# Shaping a nanobody against a sigma-70 region 2 domain protein

The starting design is a nanobody that meets helices and loops of an RNA polymerase sigma-70 region 2 domain-containing protein from a Bacteroidota bacterium.

Target: MMNQYNDWTDDDTRWVKRELAKRKRLVDELRSFGVDLEDIVQEVSIRVWRGLCRYDPTKASRETWMTRQLEFALRDIRRKIDRGKF

Starting nanobody: QVQLQESGGGLVQAGSSLRLACAATGSDFRILAMGWYRQAPGKQRGMVAIIKILGSIEYADSVKGRFTISRDNAKNTVYLQMNSLKPEDTATYYCHAKVVRELGGTPVNYDYWGQGTQVTVSS

A model of the two together, with the target as the first chain:
């Protein structure tokens, strides 16, 4: 389950918050549907953490991989809201 | 418009269990959260349990450890498993949904309520 690359720290949570701040337009759009920021941070964090189980350091830096996972997570969150299935 | 149908209420003795269900039906809606509120005579309606679209759950302190909210994504249905019931749990239980609808391309949030189902716990 765990590998040496997916220990999650407070620094990683701060990183997620910083990256979401860079994507304000997208995050504000999600929030306009009534989704709380805290829930977005938590869901993105979980998805990035799960993605680290598949991280390969010979192909990308940890931060580059995490950024890709964060972007996929935001897209998936938006898709879930758009589908309207609870 | 959204319609909420509750079921599963009844009269039980203290220490018993009940399972409430609430199904959301209708068209042109997206559910952001569903949950349960309760109101005893002469009291304000209070939150019992809420589950949000991204999976976070909140419980009232008085029911933590005894009640469990869950969902069936395929059916737009939430359940409230109520264990170790006490007379203090006696109330009308209302399903609630926070819904977003896009009217003219603009998202607007709405609150919908079920008709309520009675739960009575005798000592």
């Amino acid at each position: 389950m765990m590998n040496q690359y997916n220990d999650w720290t407070d620094d990683d949570t701060r990183w997620v918050k910083r990256e979401l701040a860079k994507r304000k337009r997208l995050v504000d759009e999600l929030r306009s549907f009534g989704v709380d920021l805290e829930d977005i941070v938590q869901e993105v964090s979980i998805r990035v953490w799960r993605g680290l189980c598949r991280y390969d350091p010979t192909k990308a830096s940890r931060e580059t991989w995490m950024t890709r996972q964060l972007e996929f997570a935001l897209r998936d969150i938006r898709r879930k809201i758009d589908r309207g299935k609870f | 418009q959204v319609q909420l149908q509750e079921s599963g209420g009844g009269l039980v003795q203290a220490g018993s269990s009940l399972r409430l269900a609430c199904a959301a039906t209708g068209s042109d809606f997206r559910i952001l959260a569903m949950g349960w509120y309760r109101q005893a005579p002469g009291k304000q309606r209070g939150m019992v349990a809420i589950i949000k679209i991204l999976g976070s759950i909140e419980y009232a302190d008085s029911v933590k450890g005894r009640f469990t909210i869950s969902r069936d994504n395929a059916k737009n249905t939430v359940y409230l498993q109520m264990n170790s019931l006490k007379p203090e749990d006696t109330a009308t239980y209302y399903c609630h949904a926070k819904v977003v609808r896009e009217l003219g391309g603009t998202p607007v949030n709405y609150d919908y309520w079920g008709q309520g189902t009675q739960v009575t716990v005798s000592s």

Numbering is sequential along each chain. CDR1, CDR2 and framework residues surround the target's terminal F86. CDR2 also meets target D36 and D39, while CDR3 rests on target F33. The structures and binding effects here are all computed estimates, with nothing measured.

## 1. Position 108

Q: CDR3's V108 has no lasting contact with the target. What does V to I at position 108 do?

A: Computed binding holds level. I108 makes no lasting contact either, so the extra carbon probably has nothing to meet. The starting design remains the running best.

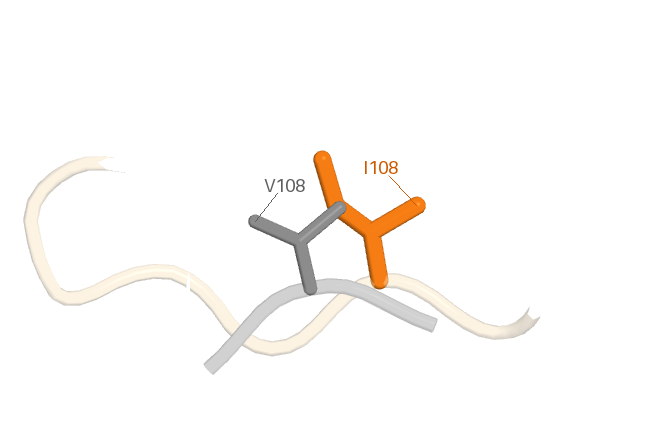
V to I at position 108, with no target residue nearby; close-ups show old side chains gray, new ones orange and target residues blue. Here and below, any dashes link polar atoms that lie close in one sampled model; only those that persist from model to model count as bonds in the text.

## 2. Position 54

Q: CDR2's L54 lies against target V35, D39 and I77. What about L to G at position 54?

A: Computed binding goes down sharply, and the mutant finds no reliable pose. Glycine presumably leaves this partly hydrophobic patch uncovered.

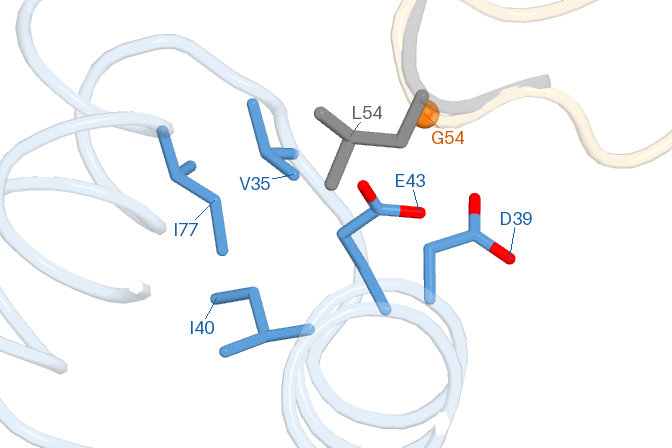
L to G at position 54, overlaid on the earlier pose near target V35, D39 and I77.

## 3. Positions 52 and 53

Q: K52 forms salt bridges with target D36 and D39, and I53 touches target K80, I81 and F86. What follows from K to L at position 52 with I to F at position 53?

A: The calculation disfavors the pair and cannot place the mutant with confidence. Lost charge pairing or added bulk could be responsible.

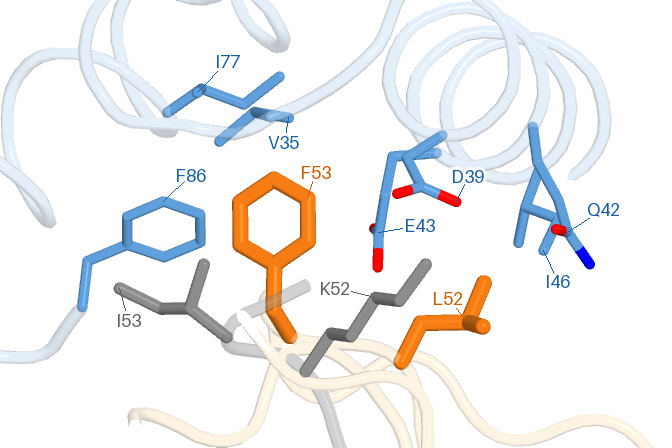
K to L at position 52 and I to F at position 53, near target D39, I77 and F86.

## 4. Positions 29 and 108

Q: CDR1's F29 only grazes target G84, and V108 has no regular partner. How does F to V at position 29 fare with V to I at position 108?

A: Computed binding goes up, and both changes enter the running best. Since I108 alone was neutral, V29 seems to make the difference, at least in its company. Contacts at both positions are unchanged and offer no explanation.

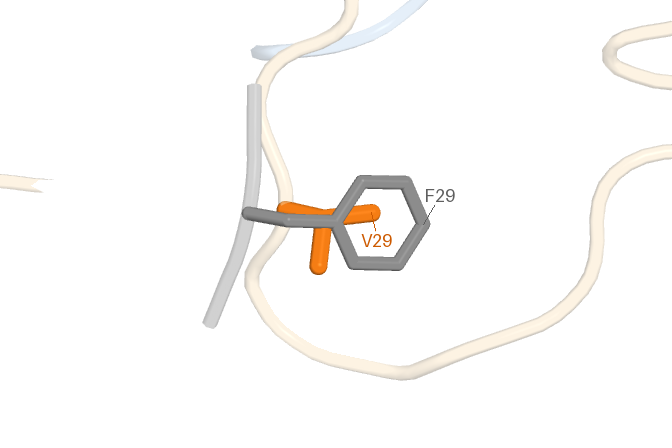
F to V at position 29, with no target residue close enough to draw.

## 5. Position 53

Q: I53 sits against target K80, I81 and F86. What happens with I to Y at position 53 alone?

A: The calculation strongly disfavors it, and no dependable pose emerges. Both mutants with a ring here lose ground, suggesting limited room.

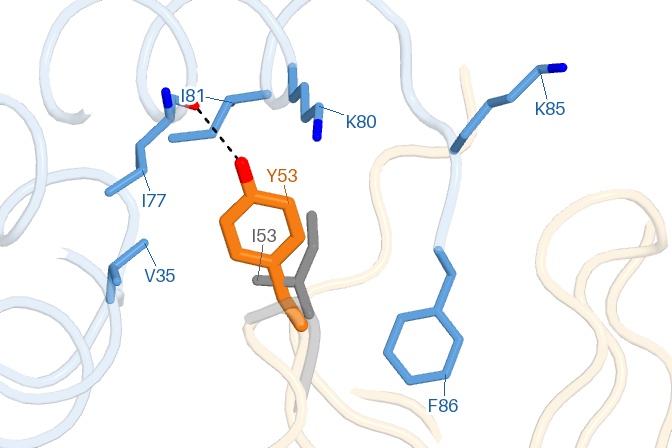
I to Y at position 53, near target K80, I81 and F86.

## 6. Positions 32 and 54

Q: Binder L32 touches target G34, and L54 covers target V35, D39 and I77. What of L to S at position 32 plus L to R at position 54?

A: Computed binding goes far down, leaving the pose uncertain. Two hydrophobic side chains turn polar at once, and either may be to blame.

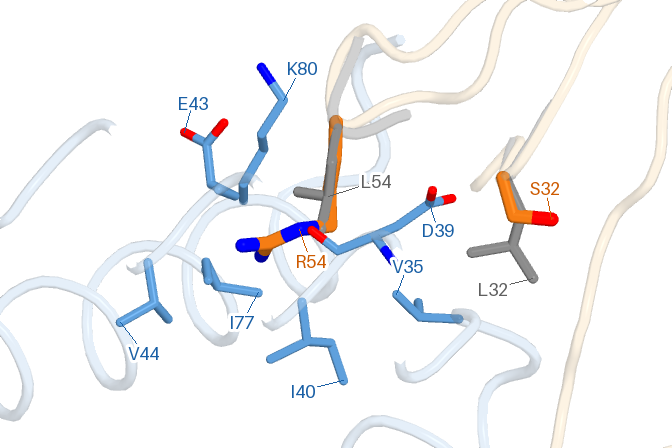
L to S at position 32 and L to R at position 54, overlaid on the earlier pose near target V35, D39 and I77.

## 7. Position 34

Q: Binder M34 presses against target F86. How does M to F at position 34 compare?

A: It is heavily disfavored by the calculation. Binder F34 hardly reaches target F86, and binder I51 loses that contact. A rigid ring may distort a pocket that flexible methionine lines well.

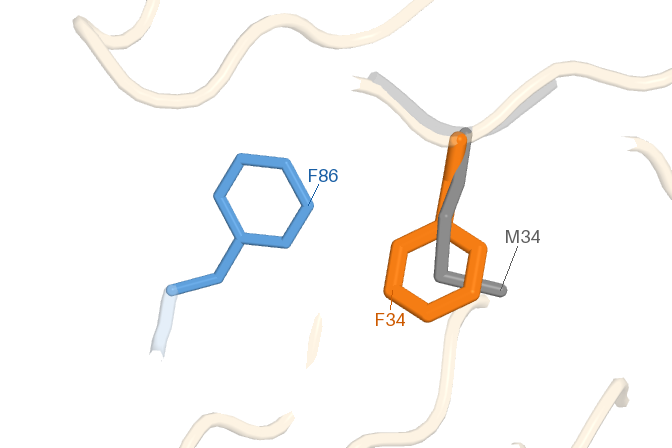
M to F at position 34, beside target F86.

## 8. Positions 31 and 33

Q: Binder I31 contacts target F86, which binder A33 just brushes. What comes of I to V at position 31 with A to V at position 33?

A: Down goes computed binding, by a wide margin. Both valines keep those contacts, though binder R30 loses one with target F33. The contacts explain little, and neither change can be singled out.

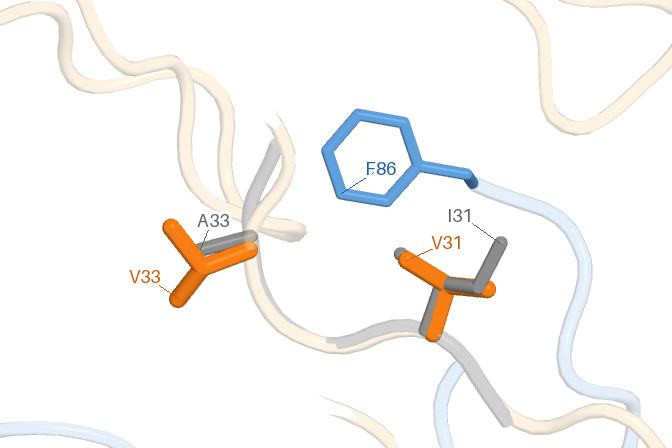
I to V at position 31 and A to V at position 33, beside target F86.

## 9. Position 32

Q: Binder L32 rests on target G34. What does L to K at position 32 bring?

A: Computed binding drops steeply. K32 shifts to target F33, which binder E102 no longer touches. A long, charged side chain probably suits this nonpolar spot poorly.

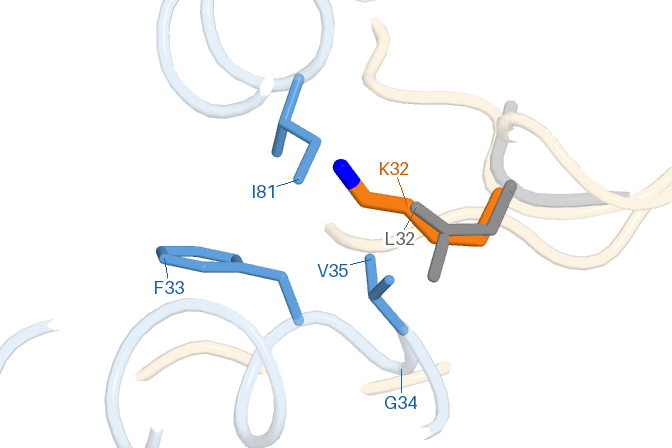
L to K at position 32, near target F33, G34 and V35.

## 10. Position 54

Q: L54 spans target V35, D39 and I77. What about L to E at position 54?

A: The mutant is strongly disfavored by the calculation and has no convincing pose. Glutamate likely brings negative charge too near target D39 and E43 while giving up hydrophobic contact.

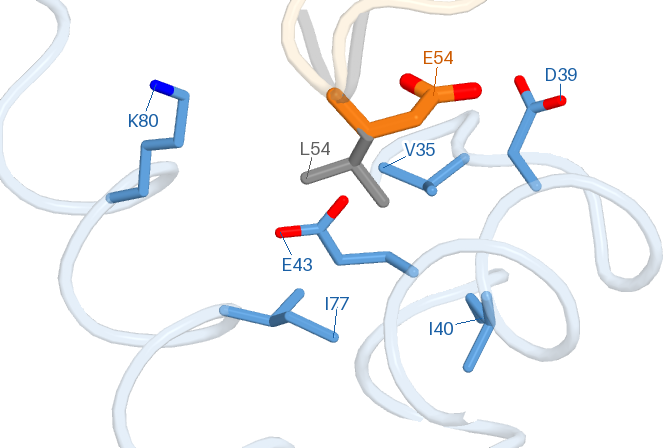
L to E at position 54, overlaid on the earlier pose near target D39, E43 and I77.

## 11. Positions 56 and 107

Q: S56 hydrogen-bonds to target D39, and P107 lies on target S32 and F33. How do S to T at position 56 and P to I at position 107 fare together?

A: Computed binding goes down. Both keep their partners, and T56 adds packing against target D39. Target F33 gains binder L32 but loses R30 and E102. That rearrangement may be the cost, though neither change is tested alone.

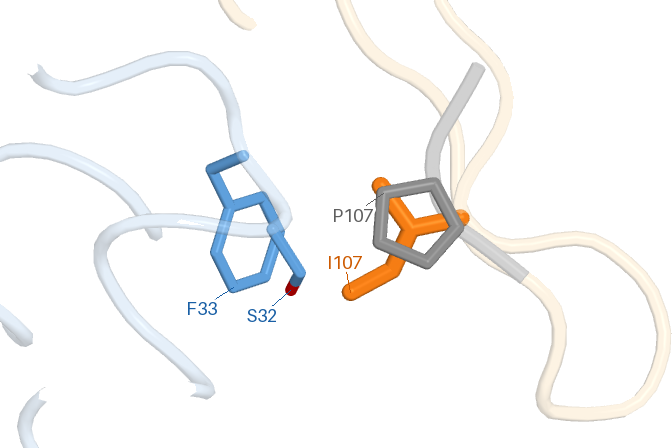
P to I at position 107, beside target S32 and F33.

## 12. Position 109

Q: CDR3's N109 skims target F33 and G34. What is the effect of N to Y at position 109?

A: The calculation disfavors it by a large margin. Y109 contacts target F33 and hydrogen-bonds to the target's S32 backbone, and L54 gains target I40. However, binder R30, L32 and P107 lose target F33, G34 and S32 respectively, so the large ring may displace its neighbors.

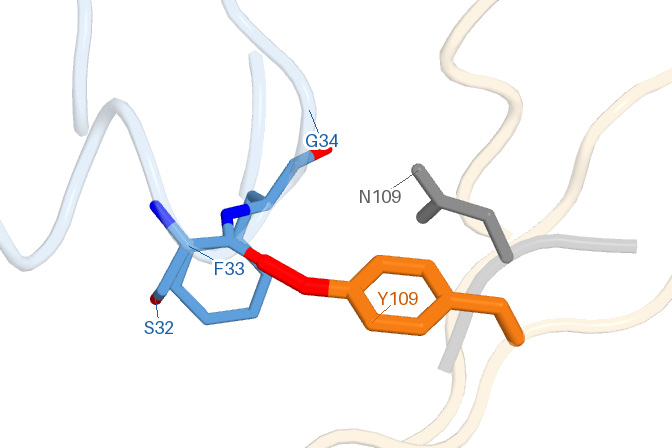
N to Y at position 109, near target S32, F33 and G34.

## 13. Position 30

Q: Binder R30 touches target F33 and G84 and forms a salt bridge with target D82. What does R to H at position 30 do?

A: Computed binding falls a long way. H30 hydrogen-bonds to the target backbone at I81 and D82, but loses the salt bridge and target F33. Arginine's charge and reach apparently matter more.

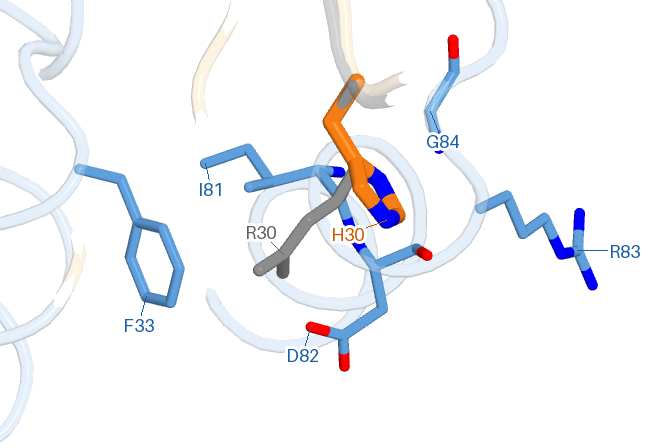
R to H at position 30, near target F33, I81 and D82.

## 14. Position 109

Q: N109 has only glancing contact with target F33 and G34. How about N to H at position 109?

A: Computed binding is about the same, and the running best stands. H109 makes the contacts tyrosine made, and R30 again loses target F33. Binder L32 and P107 keep their partners, perhaps because this ring is smaller.

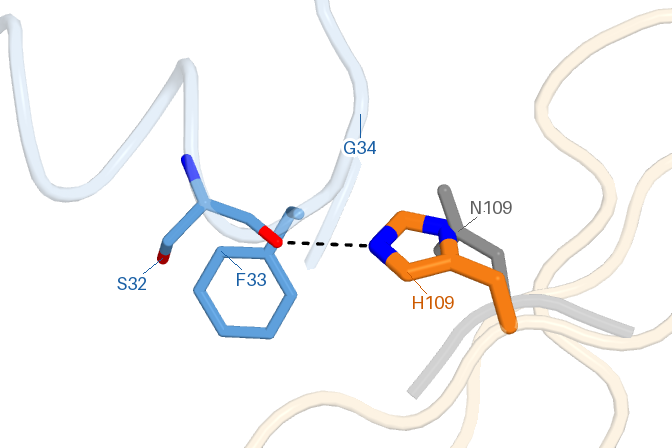
N to H at position 109, near target S32, F33 and G34.

## 15. Position 107

Q: P107 meets target S32 and F33. What follows from P to F at position 107?

A: The calculation disfavors it. F107 keeps only target F33, which binder R30 and E102 lose. R30 also loses its salt bridge, despite gaining target I81, and I53 adds a backbone hydrogen bond to target K80. Compact proline may keep the surrounding contacts in place.

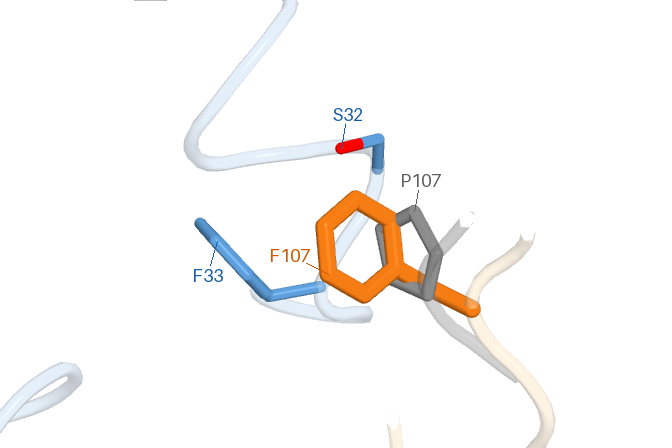
P to F at position 107, beside target S32 and F33.

## 16. Position 32

Q: Binder L32 contacts target G34. What happens with L to I at position 32?

A: Computed binding goes up, and I32 joins the running best. It touches the same glycine, so contacts give no clear reason. Branching nearer the backbone may steady CDR1 while keeping it hydrophobic.

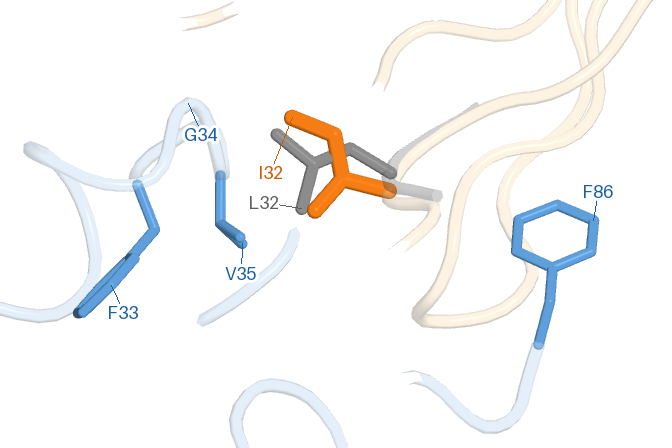
L to I at position 32, near target F33, G34 and V35.

## 17. Position 54

Q: L54 now touches target V35, D39, I40, E43 and I77. How does L to F at position 54 fare?

A: Computed binding goes down. F54 trades target D39 and I40 for K80 and I81, suggesting that hydrophobicity needs leucine's shape as well.

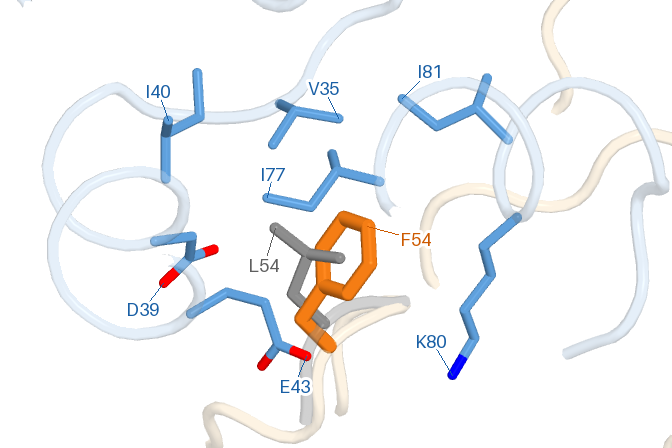
L to F at position 54, near target V35, I77, K80 and I81.

## 18. Position 54

Q: With L54 covering those same residues, what does L to Y at position 54 do?

A: It is strongly disfavored by the calculation. Y54 reaches target K80 and hydrogen-bonds to the target's I77 backbone, while R30 gains target I81. Like phenylalanine, it loses target D39 and I40, and its hydroxyl may be costly to bury.

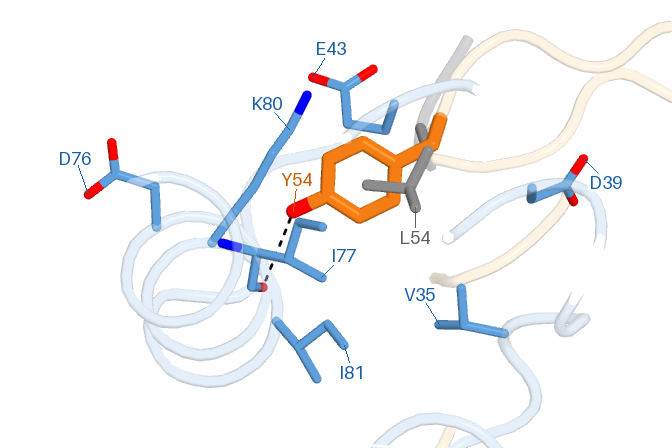
L to Y at position 54, near target V35, I77 and K80.

## 19. Position 98

Q: CDR3's K98 has no persistent target contact. What about K to N at position 98?

A: The calculation favors it, and N98 is carried forward. It stays clear of the target, but binder I32 gains target V35 and N109 hydrogen-bonds to the target's F33 backbone. The loops may settle better, even though binder E102 approaches the like-charged target D82.

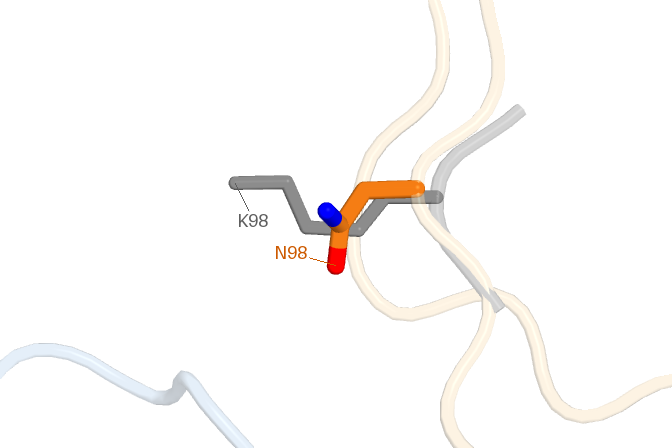
K to N at position 98, with no target residue close enough to draw.

## What the target wants

The overall best carries V29, I32, N98 and I108. Its computed binding is far above the start's, with a confidently predicted interface.

Final nanobody: QVQLQESGGGLVQAGSSLRLACAATGSDVRIIAMGWYRQAPGKQRGMVAIIKILGSIEYADSVKGRFTISRDNAKNTVYLQMNSLKPEDTATYYCHANVVRELGGTPINYDYWGQGTQVTVSS

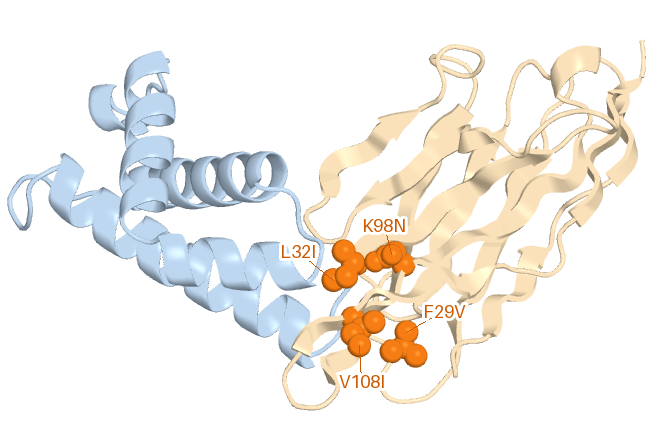
The final complex, with the target pale blue, the binder pale orange and changed side chains as orange spheres.

The predictions favor a nonaromatic, hydrophobic lining around target F86, supplied by binder I31, M34, I51 and I53. They favor leucine at binder position 54, against target V35, I40 and I77, and isoleucine at binder position 32, against target G34 and V35. Binder V100 and P107 cover target F33.

The favored designs keep positive charges facing the target's aspartates: R30 opposite D82, and K52 opposite D36 and D39, though K52 is never changed alone. Smaller side chains at binder positions 29 and 98 appear to help indirectly.

The predictions argue against aromatic rings at binder positions 34, 53, 54 and 107, tyrosine at 109, charge at 32 or 54, and glycine at 54. A new hydrogen bond does not appear to repay the loss of good packing or a salt bridge.